The nanobody covers a surface of a Methanobacteriaceae type II toxin-antitoxin system RelE/ParE family toxin that is formed by an N-terminal strand and the helices after it. The strand offers backbone for pairing and nonpolar side chains, while the helices present a mixture of charged and aromatic groups.

Target sequence: MAYKIIIQPALKDKFDKLEHTNYKEYKMLSKKLEEMATHATIPLNHRKLFNEFEKPLLGYKWIEINDKILIFKLDQSKEVIHLYDYMPQKDIFRFKP

Starting nanobody: QVQLVETGGGLVQPGGSLRLSCTASGFTFGDYKMNWVRQAPGKGLEWLSGIYERGKIIYYADSVKGRFTISRDNAKNTLYLQMNSLQPDDTAVYFCARKERGSPSGDFAYWGQGTQVTVSS

Co-folded model of the target and the binder:
């Protein structure tokens, strides 16, 4: 069962700019997003596939792509991944949903 | 020649639902991101939702998130918008639009003629 990926409007603007300014990085990102949607049918309970945030951002997760991090939430009941931000890892302390 | 044709608009009461369709021709539909945009009377264009080529990656404007659902059927060259919980503020002409590869956000070269949605008692 494949998940849908829902991208927040502010992140859409970042992705559109990336497509315009660095198409190679954008293509790699897009391919990874498709893989995330497909691989979400794998049982997540047996392995930790993502990094976690602590309070007050409990429930947010991140993975590394292109020397940056992609921040998201997983909604298993609706089979949806909500994407929130894509930023250099050094900037993670600036993340606000 | 690129052509986009919207259908499915109409008159509906508040709280009602409609499903819009956009049939594409003249290009390889599955190679392009697609979008829905609307224009209310006397107002500018409002972007609503976008969907990637394979239908798995989706964007929604905050104004429609949770009420509208975008989807596509590449075998039928058709883009869809399921609209639920419609309110008078949703009254507008609805357009589908093709996103050009590498173009800036909000820059759509190809649009349909639009379909009127009217939400009224």
């Amino acid at each position: 069962m494949a998940y849908k990926i829902i991208i927040q409007p502010a992140l859409k603007d970042k992705f559109d700019k990336l497509e315009h300014t660095n198409y190679k990085e954008y293509k790699m990102l897009s391919k990874k997003l498709e893989e995330m949607a497909t691989h979400a049918t794998i049982p997540l309970n047996h392995r930790k596939l993502f990094n976690e945030f602590e309070k007050p951002l409990l429930g947010y997760k991140w993975i590394e792509i292109n020397d940056k991090i992609l921040i998201f939430k997983l909604d298993q009941s609706k089979e949806v991944i909500h994407l929130y931000d894509y930023m250099p890892q050094k900037d993670i302390f600036r993340f606000k949903p | 020649q690129v052509q986009l044709v919207e259908t499915g608009g109409g008159l509906v009461q508040p709280g009602g639902s409609l499903r819009l369709s956009c049939t594409a021709s003249g290009f390889t539909f599955g190679d392009y991101k697609m979008n829905w945009v609307r224009q209310a009377p006397g107002k500018g264009l409002e972007w609503l939702s976008g969907i990637y080529e394979r239908g798995k990656i989706i964007y929604y404007a905050d104004s429609v998130k949770g009420r509208f659902t975008i989807s596509r059927d590449n075998a039928k060259n058709t883009l869809y918008l399921q609209m639920n919980s419609l309110q008078p503020d949703d009254t507008a002409v609805y357009f589908c639009a093709r996103k050009e590869r590498g173009s800036p956000s909000g820059d759509f070269a190809y649009w349909g003629q639009g379909t009127q949605v009217t939400v009224s008692s």

Numbering runs sequentially along each chain and follows no antibody scheme. All structures and binding outcomes here are computed predictions, not measurements.

At the start, the binder's CDR2 lies along the target strand, with K56 and I58 pairing their backbones with target I5 and I7. Binder I57 sits among target I5, I7, L33 and E34, and binder Y59 rests against target I7 and K12. On the helical side, binder K33 and K99 form salt bridges with target E19, while CDR3 also reaches target K12, D16 and H20. This design is the current lead until a variant scores above it.

The first trial, G102Q/S105R in CDR3, leaves predicted binding unchanged. Binder position 102 trades a backbone hydrogen bond to target H20 for contact with target Y23. The arginine gives up serine's hydrogen bonds to target K12 and D16 and finds no lasting partner. Gains and losses may cancel, and neither mutation is kept.

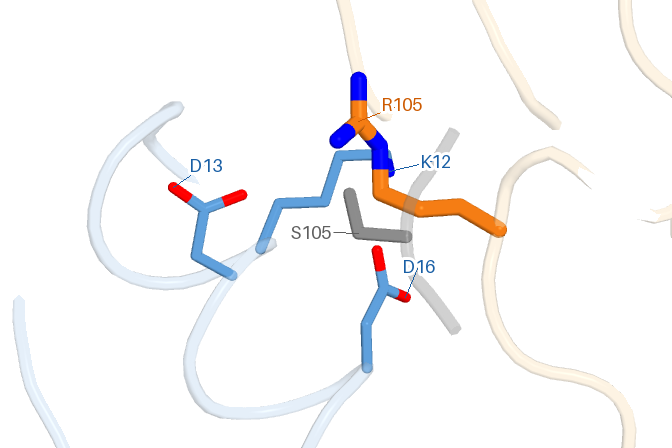
S105R is shown with the old side chain in gray, the new one in orange, and target K12, D13 and D16 in blue. Only one of the repeated predictions is pictured each time, with dashes for its possible hydrogen bonds; the description keeps to bonds found in a majority of the models.

K99R, also in CDR3, is predicted to be tolerated, without displacing the current lead. Lysine forms a salt bridge with target E19, and the broader guanidinium group reaches both E19 and D16. The added pairing brings no evident benefit, perhaps because burying charged groups costs about as much as it returns.

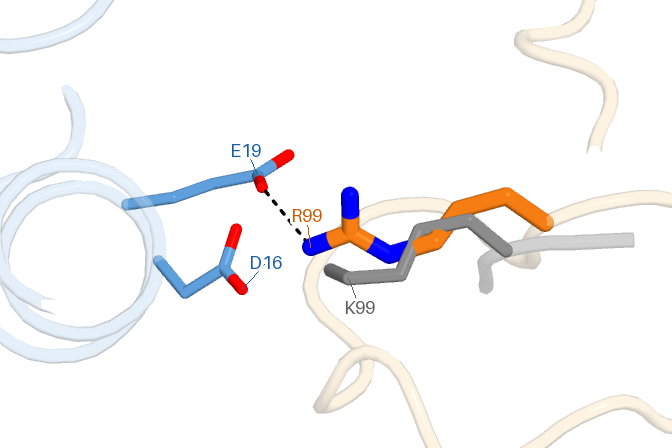
Binder mutation K99R appears beside target D16 and E19.

With Y59K in CDR2, predicted binding is far weaker. The tyrosine lies against target I7 and K12, whereas the lysine variant cannot be placed reliably on the target, so its contacts are unknown. A plausible reading is that the site needs the ring's broad surface and is a poor home for a positive charge next to target K12.

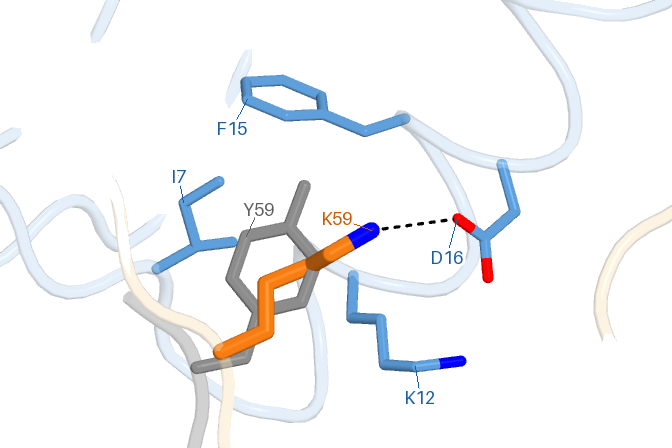
Y59K is drawn among target I7, K12, F15 and D16.

Y52M/S105Q scores about level with the current lead and is set aside. In CDR2, methionine loses the tyrosine's hydrogen bond to target Y26 and only grazes Y26 and S30, while the CDR3 glutamine holds no consistent contact. The salt bridge from binder K99 to target E19 also goes, along with some packing by binder I57 and I58. The contacts do not explain why these losses cost so little.

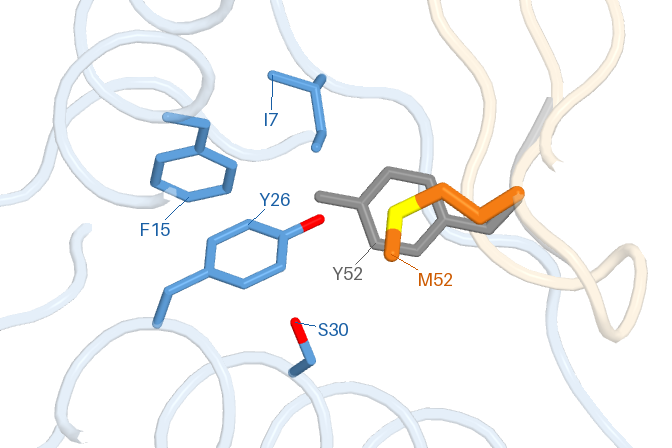
The view of Y52M includes target I7, F15, Y26 and S30.

R101P in CDR3 is predicted to stabilize the complex, and this variant becomes the current lead. Arginine only brushes target E19, and proline is similarly light against E19 and Y23. Elsewhere, binder E53 comes close to target E34, a like-charge approach that should not help. Since direct contacts offer little explanation, proline may act by restricting the loop to a shape that suits the target.

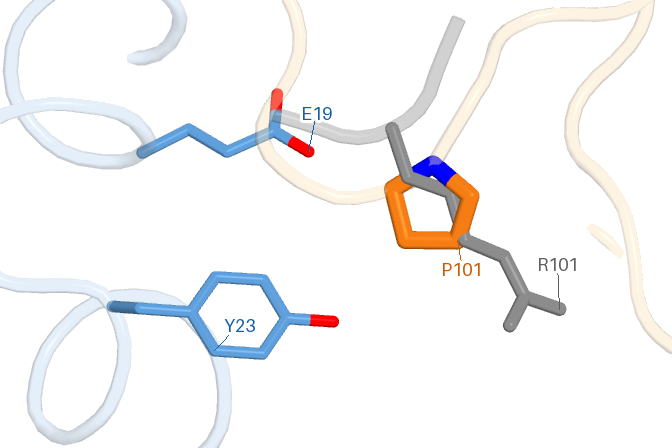
R101P is seen with target E19 and Y23.

On that background, E100K/G102M greatly reduces predicted binding. Binder E100 has marginal contact with target E19, and in the current lead the G102 backbone hydrogen-bonds to the same residue. Neither replacement engages the target consistently, and E19 exchanges its salt bridge with binder K99 for one with K33. The charge reversal or the loss of glycine's flexibility could disturb CDR3, but the trial cannot separate them.

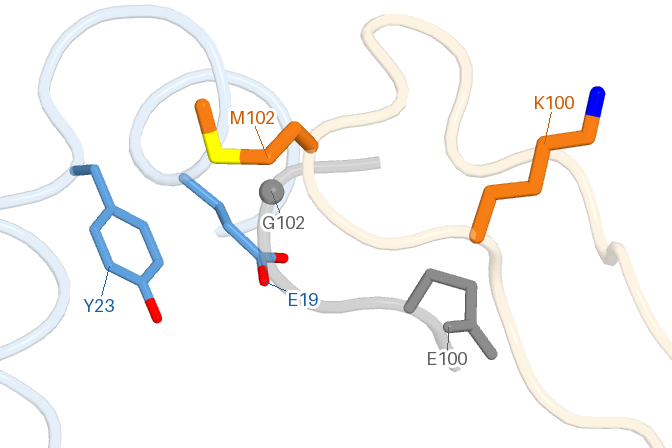
G102M and E100K are shown together with target E19 and Y23.

Y52L scores below the current lead. The hydrogen bond to target Y26 disappears, and leucine settles against nothing in its place. Binder I58 also loses its packing with target I6, although binder K33 gains bonds to target E19 and Y26. A shorter, branched side chain seems unable to fill the space that the ring occupies.

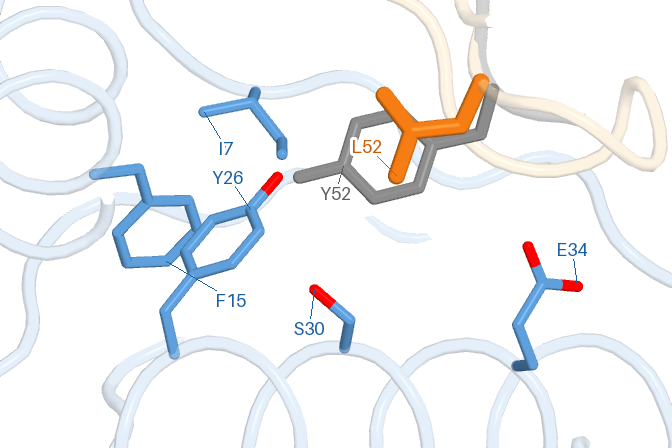
Around Y52L are target I7, F15, Y26, S30 and E34.

G55Y, in CDR2, is predicted to be severely damaging. Glycine makes a backbone hydrogen bond to target K4 just ahead of the paired strand, and with tyrosine no trustworthy arrangement of the complex emerges. The loop may need backbone angles that glycine adopts easily, or it may lack room for a large ring.

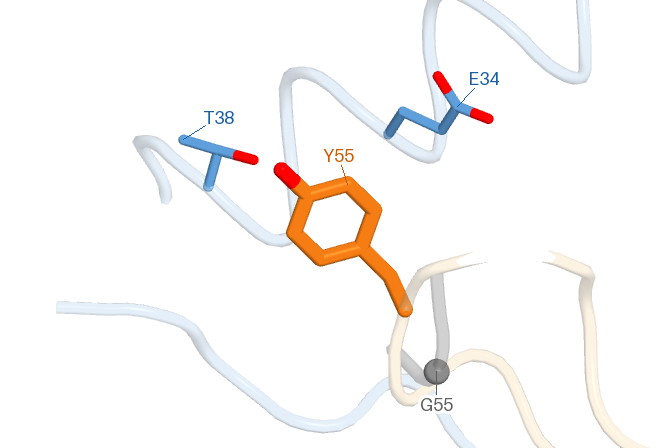
G55Y is pictured with target E34 and T38.

Reversing a CDR1 charge with K33E leaves predicted binding about the same, so lysine stays. In the current lead it only skims target Y26, whereas glutamate forms a salt bridge with target K12 while sitting near the like-charged D16. Binder K99 acquires the opposite pattern, pairing with D16 and approaching K12. Binder Y52 loses its bond to target Y26 and takes over from framework W47 against K12. The network appears to rearrange with no net gain.

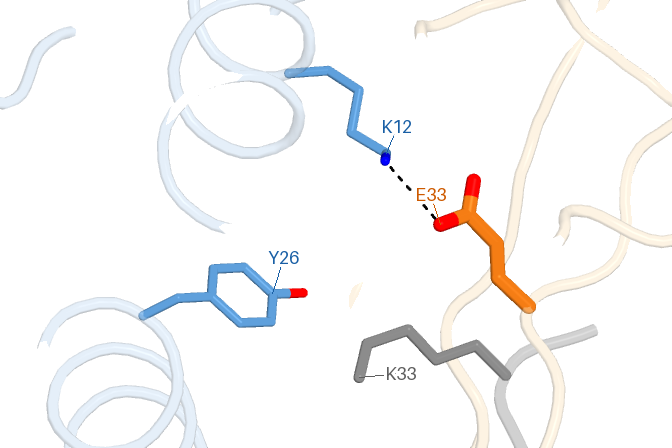
K33E appears with target K12 and Y26.

Predicted binding is improved by Y52F, which joins R101P in the current lead. Removing the hydroxyl sacrifices the hydrogen bond to target Y26, and the ring now rests against target S30. Read alongside the leucine variant, this suggests that the ring is the useful part of the residue, and that the hydroxyl's bond does not repay the cost of taking it out of water.

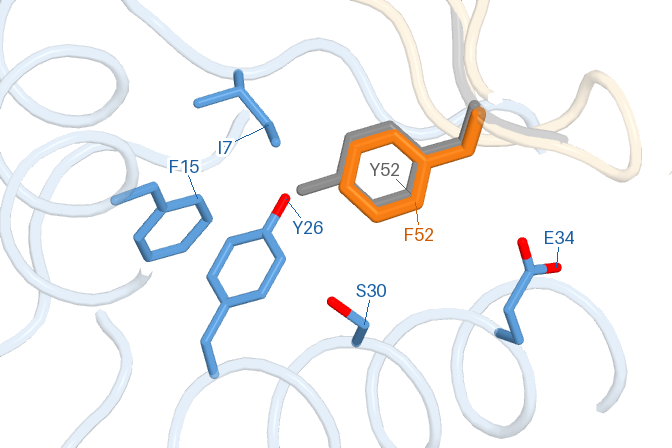
Y52F is displayed amid target I7, F15, Y26, S30 and E34.

P101A is predicted to be tolerated, though proline is retained. Both residues make only glancing contact with target E19 and Y23. That alanine does as well weakens the argument for proline's rigidity, and the earlier gain may owe more to replacing a long, charged arginine with something compact.

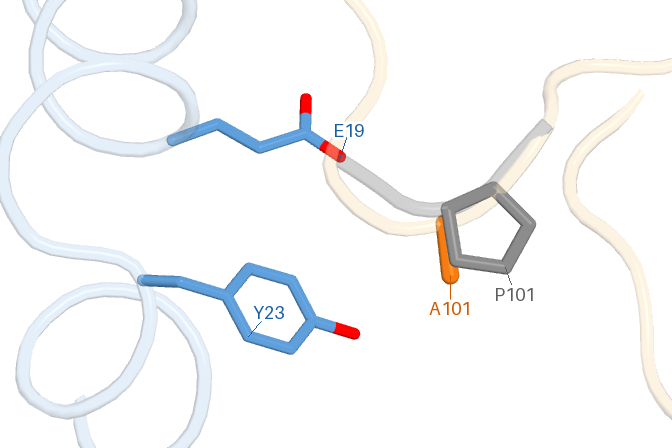
P101A is drawn next to target E19 and Y23.

K33A/I58A is predicted to destabilize the complex greatly. Binder K33, which lies against target Y26 in the current lead, loses that contact as alanine. A58 preserves the backbone pairing with target I5 and I7 but no longer covers I6. Backbone pairing alone thus appears insufficient, perhaps because isoleucine both buries surface and favors a strand, although either mutation could be responsible.

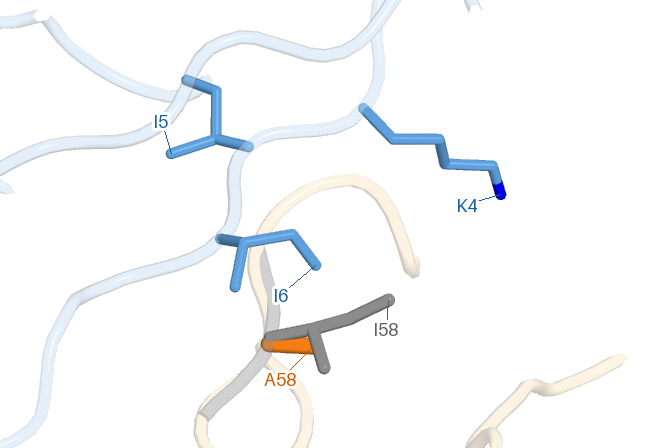
I58A is shown alongside target K4, I5 and I6.

The double tryptophan variant G55W/K56W scores far below the current lead. W55 exchanges glycine's backbone hydrogen bond to target K4 for contact with A2 and K4. W56 keeps the pairing with target I5 and spreads from A37 onto E34 and T38. Meanwhile, binder R54 and I57 lose target E34, and binder I58 loses target I6, so the rings appear to displace existing packing. The result echoes G55Y, though position 56 may contribute.

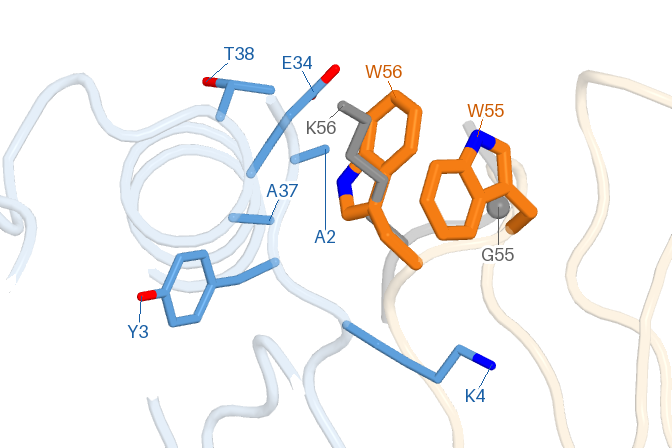
K56W and G55W are viewed with target A2, Y3, K4, E34, A37 and T38.

K56S makes no appreciable difference to predicted binding and is not carried forward. Serine maintains the backbone hydrogen bond with target I5 and gives up lysine's contact with target A37. The lysine side chain therefore seems to add little to what the main chain provides.

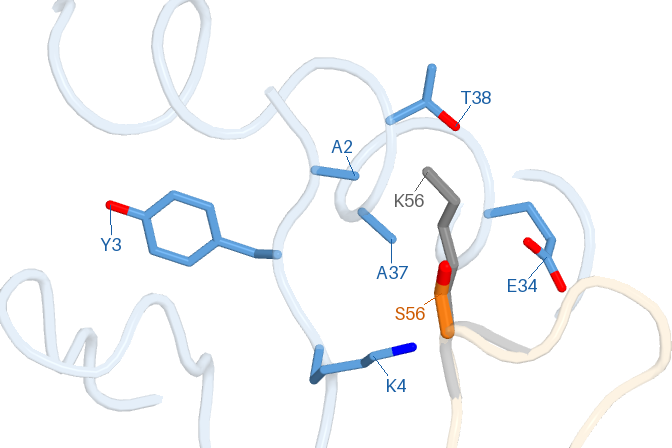
K56S is set among target A2, Y3, K4, E34, A37 and T38.

Predicted binding is weaker with F52M. Phenylalanine's packing against target S30 gives way to faint contact with Y26 and S30, and binder I58 comes away from target I6. New bonds from binder K33 to target E19 and Y26 apparently do not compensate. Methionine looked neutral earlier, but that comparison was with tyrosine and included another mutation. A flat, nonpolar ring probably fits better than either.

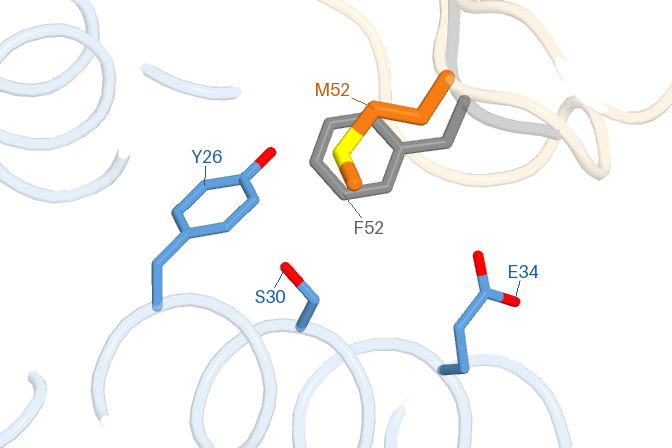
F52M is seen beside target Y26, S30 and E34.

The conservative mutation S105T scores on a par with the current lead, which stays as it is. Threonine retains the hydrogen bond to target D16 but not serine's close packing there. Its extra methyl group seems to find nothing useful to cover.

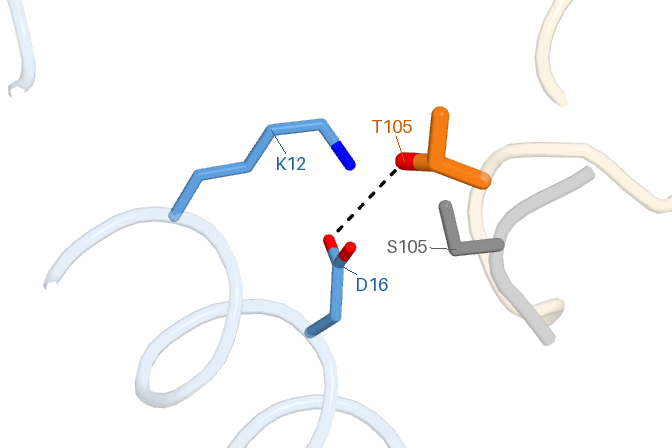
S105T is pictured near target K12 and D16.

K56H/S105P is predicted to be advantageous, and both mutations enter the current lead. Histidine keeps the pairing with target I5 and the contact with A37, while adding contact with A2 and a hydrogen bond to E34. Proline loses serine's hydrogen bond to target D16 but lies against both D16 and K17. Binder F52 now reaches target I7, and binder K33 bonds to target E19 and Y26. Both loops may fit more closely, and neither mutation can be credited alone.

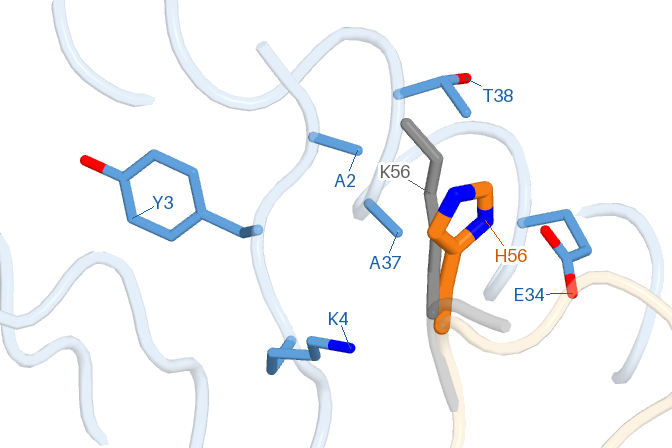
The view of K56H takes in target A2, Y3, K4, E34, A37 and T38.

With P101T, predicted binding is reduced, so proline remains. In the current lead it sits against target Y23, and threonine does too. The visible loss lies elsewhere, between binder F52 and target I7. Local contacts do not account for the result, although a polar, beta-branched residue might shape CDR3 less favorably than proline or alanine.

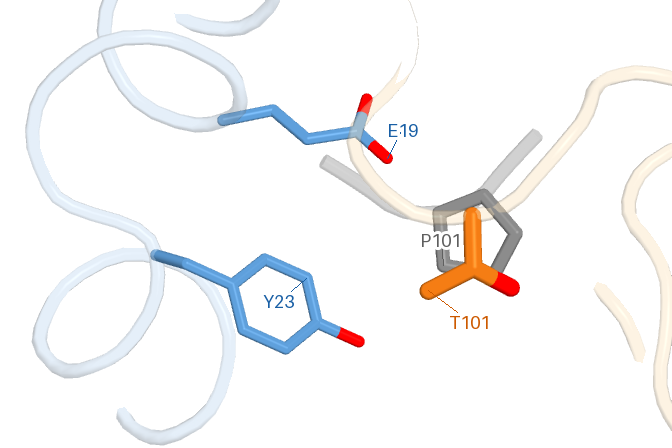
P101T appears alongside target E19 and Y23.

The best design of the series is Y52F/K56H/R101P/S105P, whose predicted binding is far stronger than that of the start and whose interface is modelled with confidence.

Final nanobody: QVQLVETGGGLVQPGGSLRLSCTASGFTFGDYKMNWVRQAPGKGLEWLSGIFERGHIIYYADSVKGRFTISRDNAKNTLYLQMNSLQPDDTAVYFCARKEPGSPPGDFAYWGQGTQVTVSS

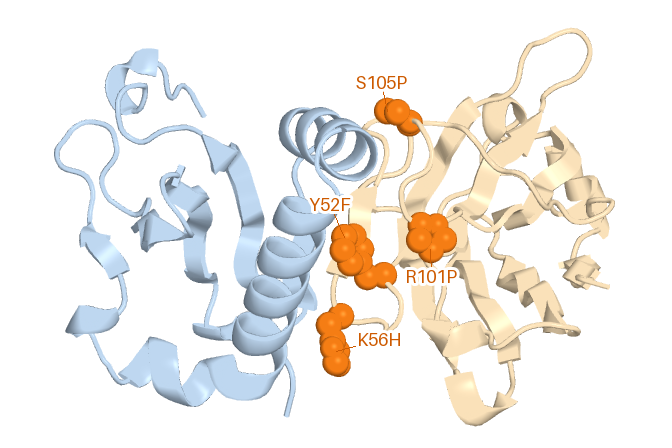
The whole final complex is shown with the target in pale blue, the binder in pale orange, and side chains that differ from the start as orange spheres.

Against this target, the predictions favor a binder whose CDR2 pairs its backbone at positions 56 and 58 with target I5 and I7 and surrounds that pairing with nonpolar surface. Binder I57 reaches between strand and helix, I58 covers target I6, and Y59 lies over target I7 and K12. Phenylalanine is the preferred residue among those tried at binder position 52, and glycine is best kept at 55. Position 56 accepts lysine or serine, with histidine favored in combination with proline at 105.

On the helical side, the predictions favor a compact, nonpolar residue at binder position 101 near target Y23, and either lysine or arginine serves at 99 opposite target E19. Position 105 is permissive, and extra salt bridges bring no clear reward. The changes to avoid are bulky rings at 55, lysine at 59, leucine or methionine in place of F52, and arginine or threonine at 101, along with the combinations E100K/G102M and K33A/I58A.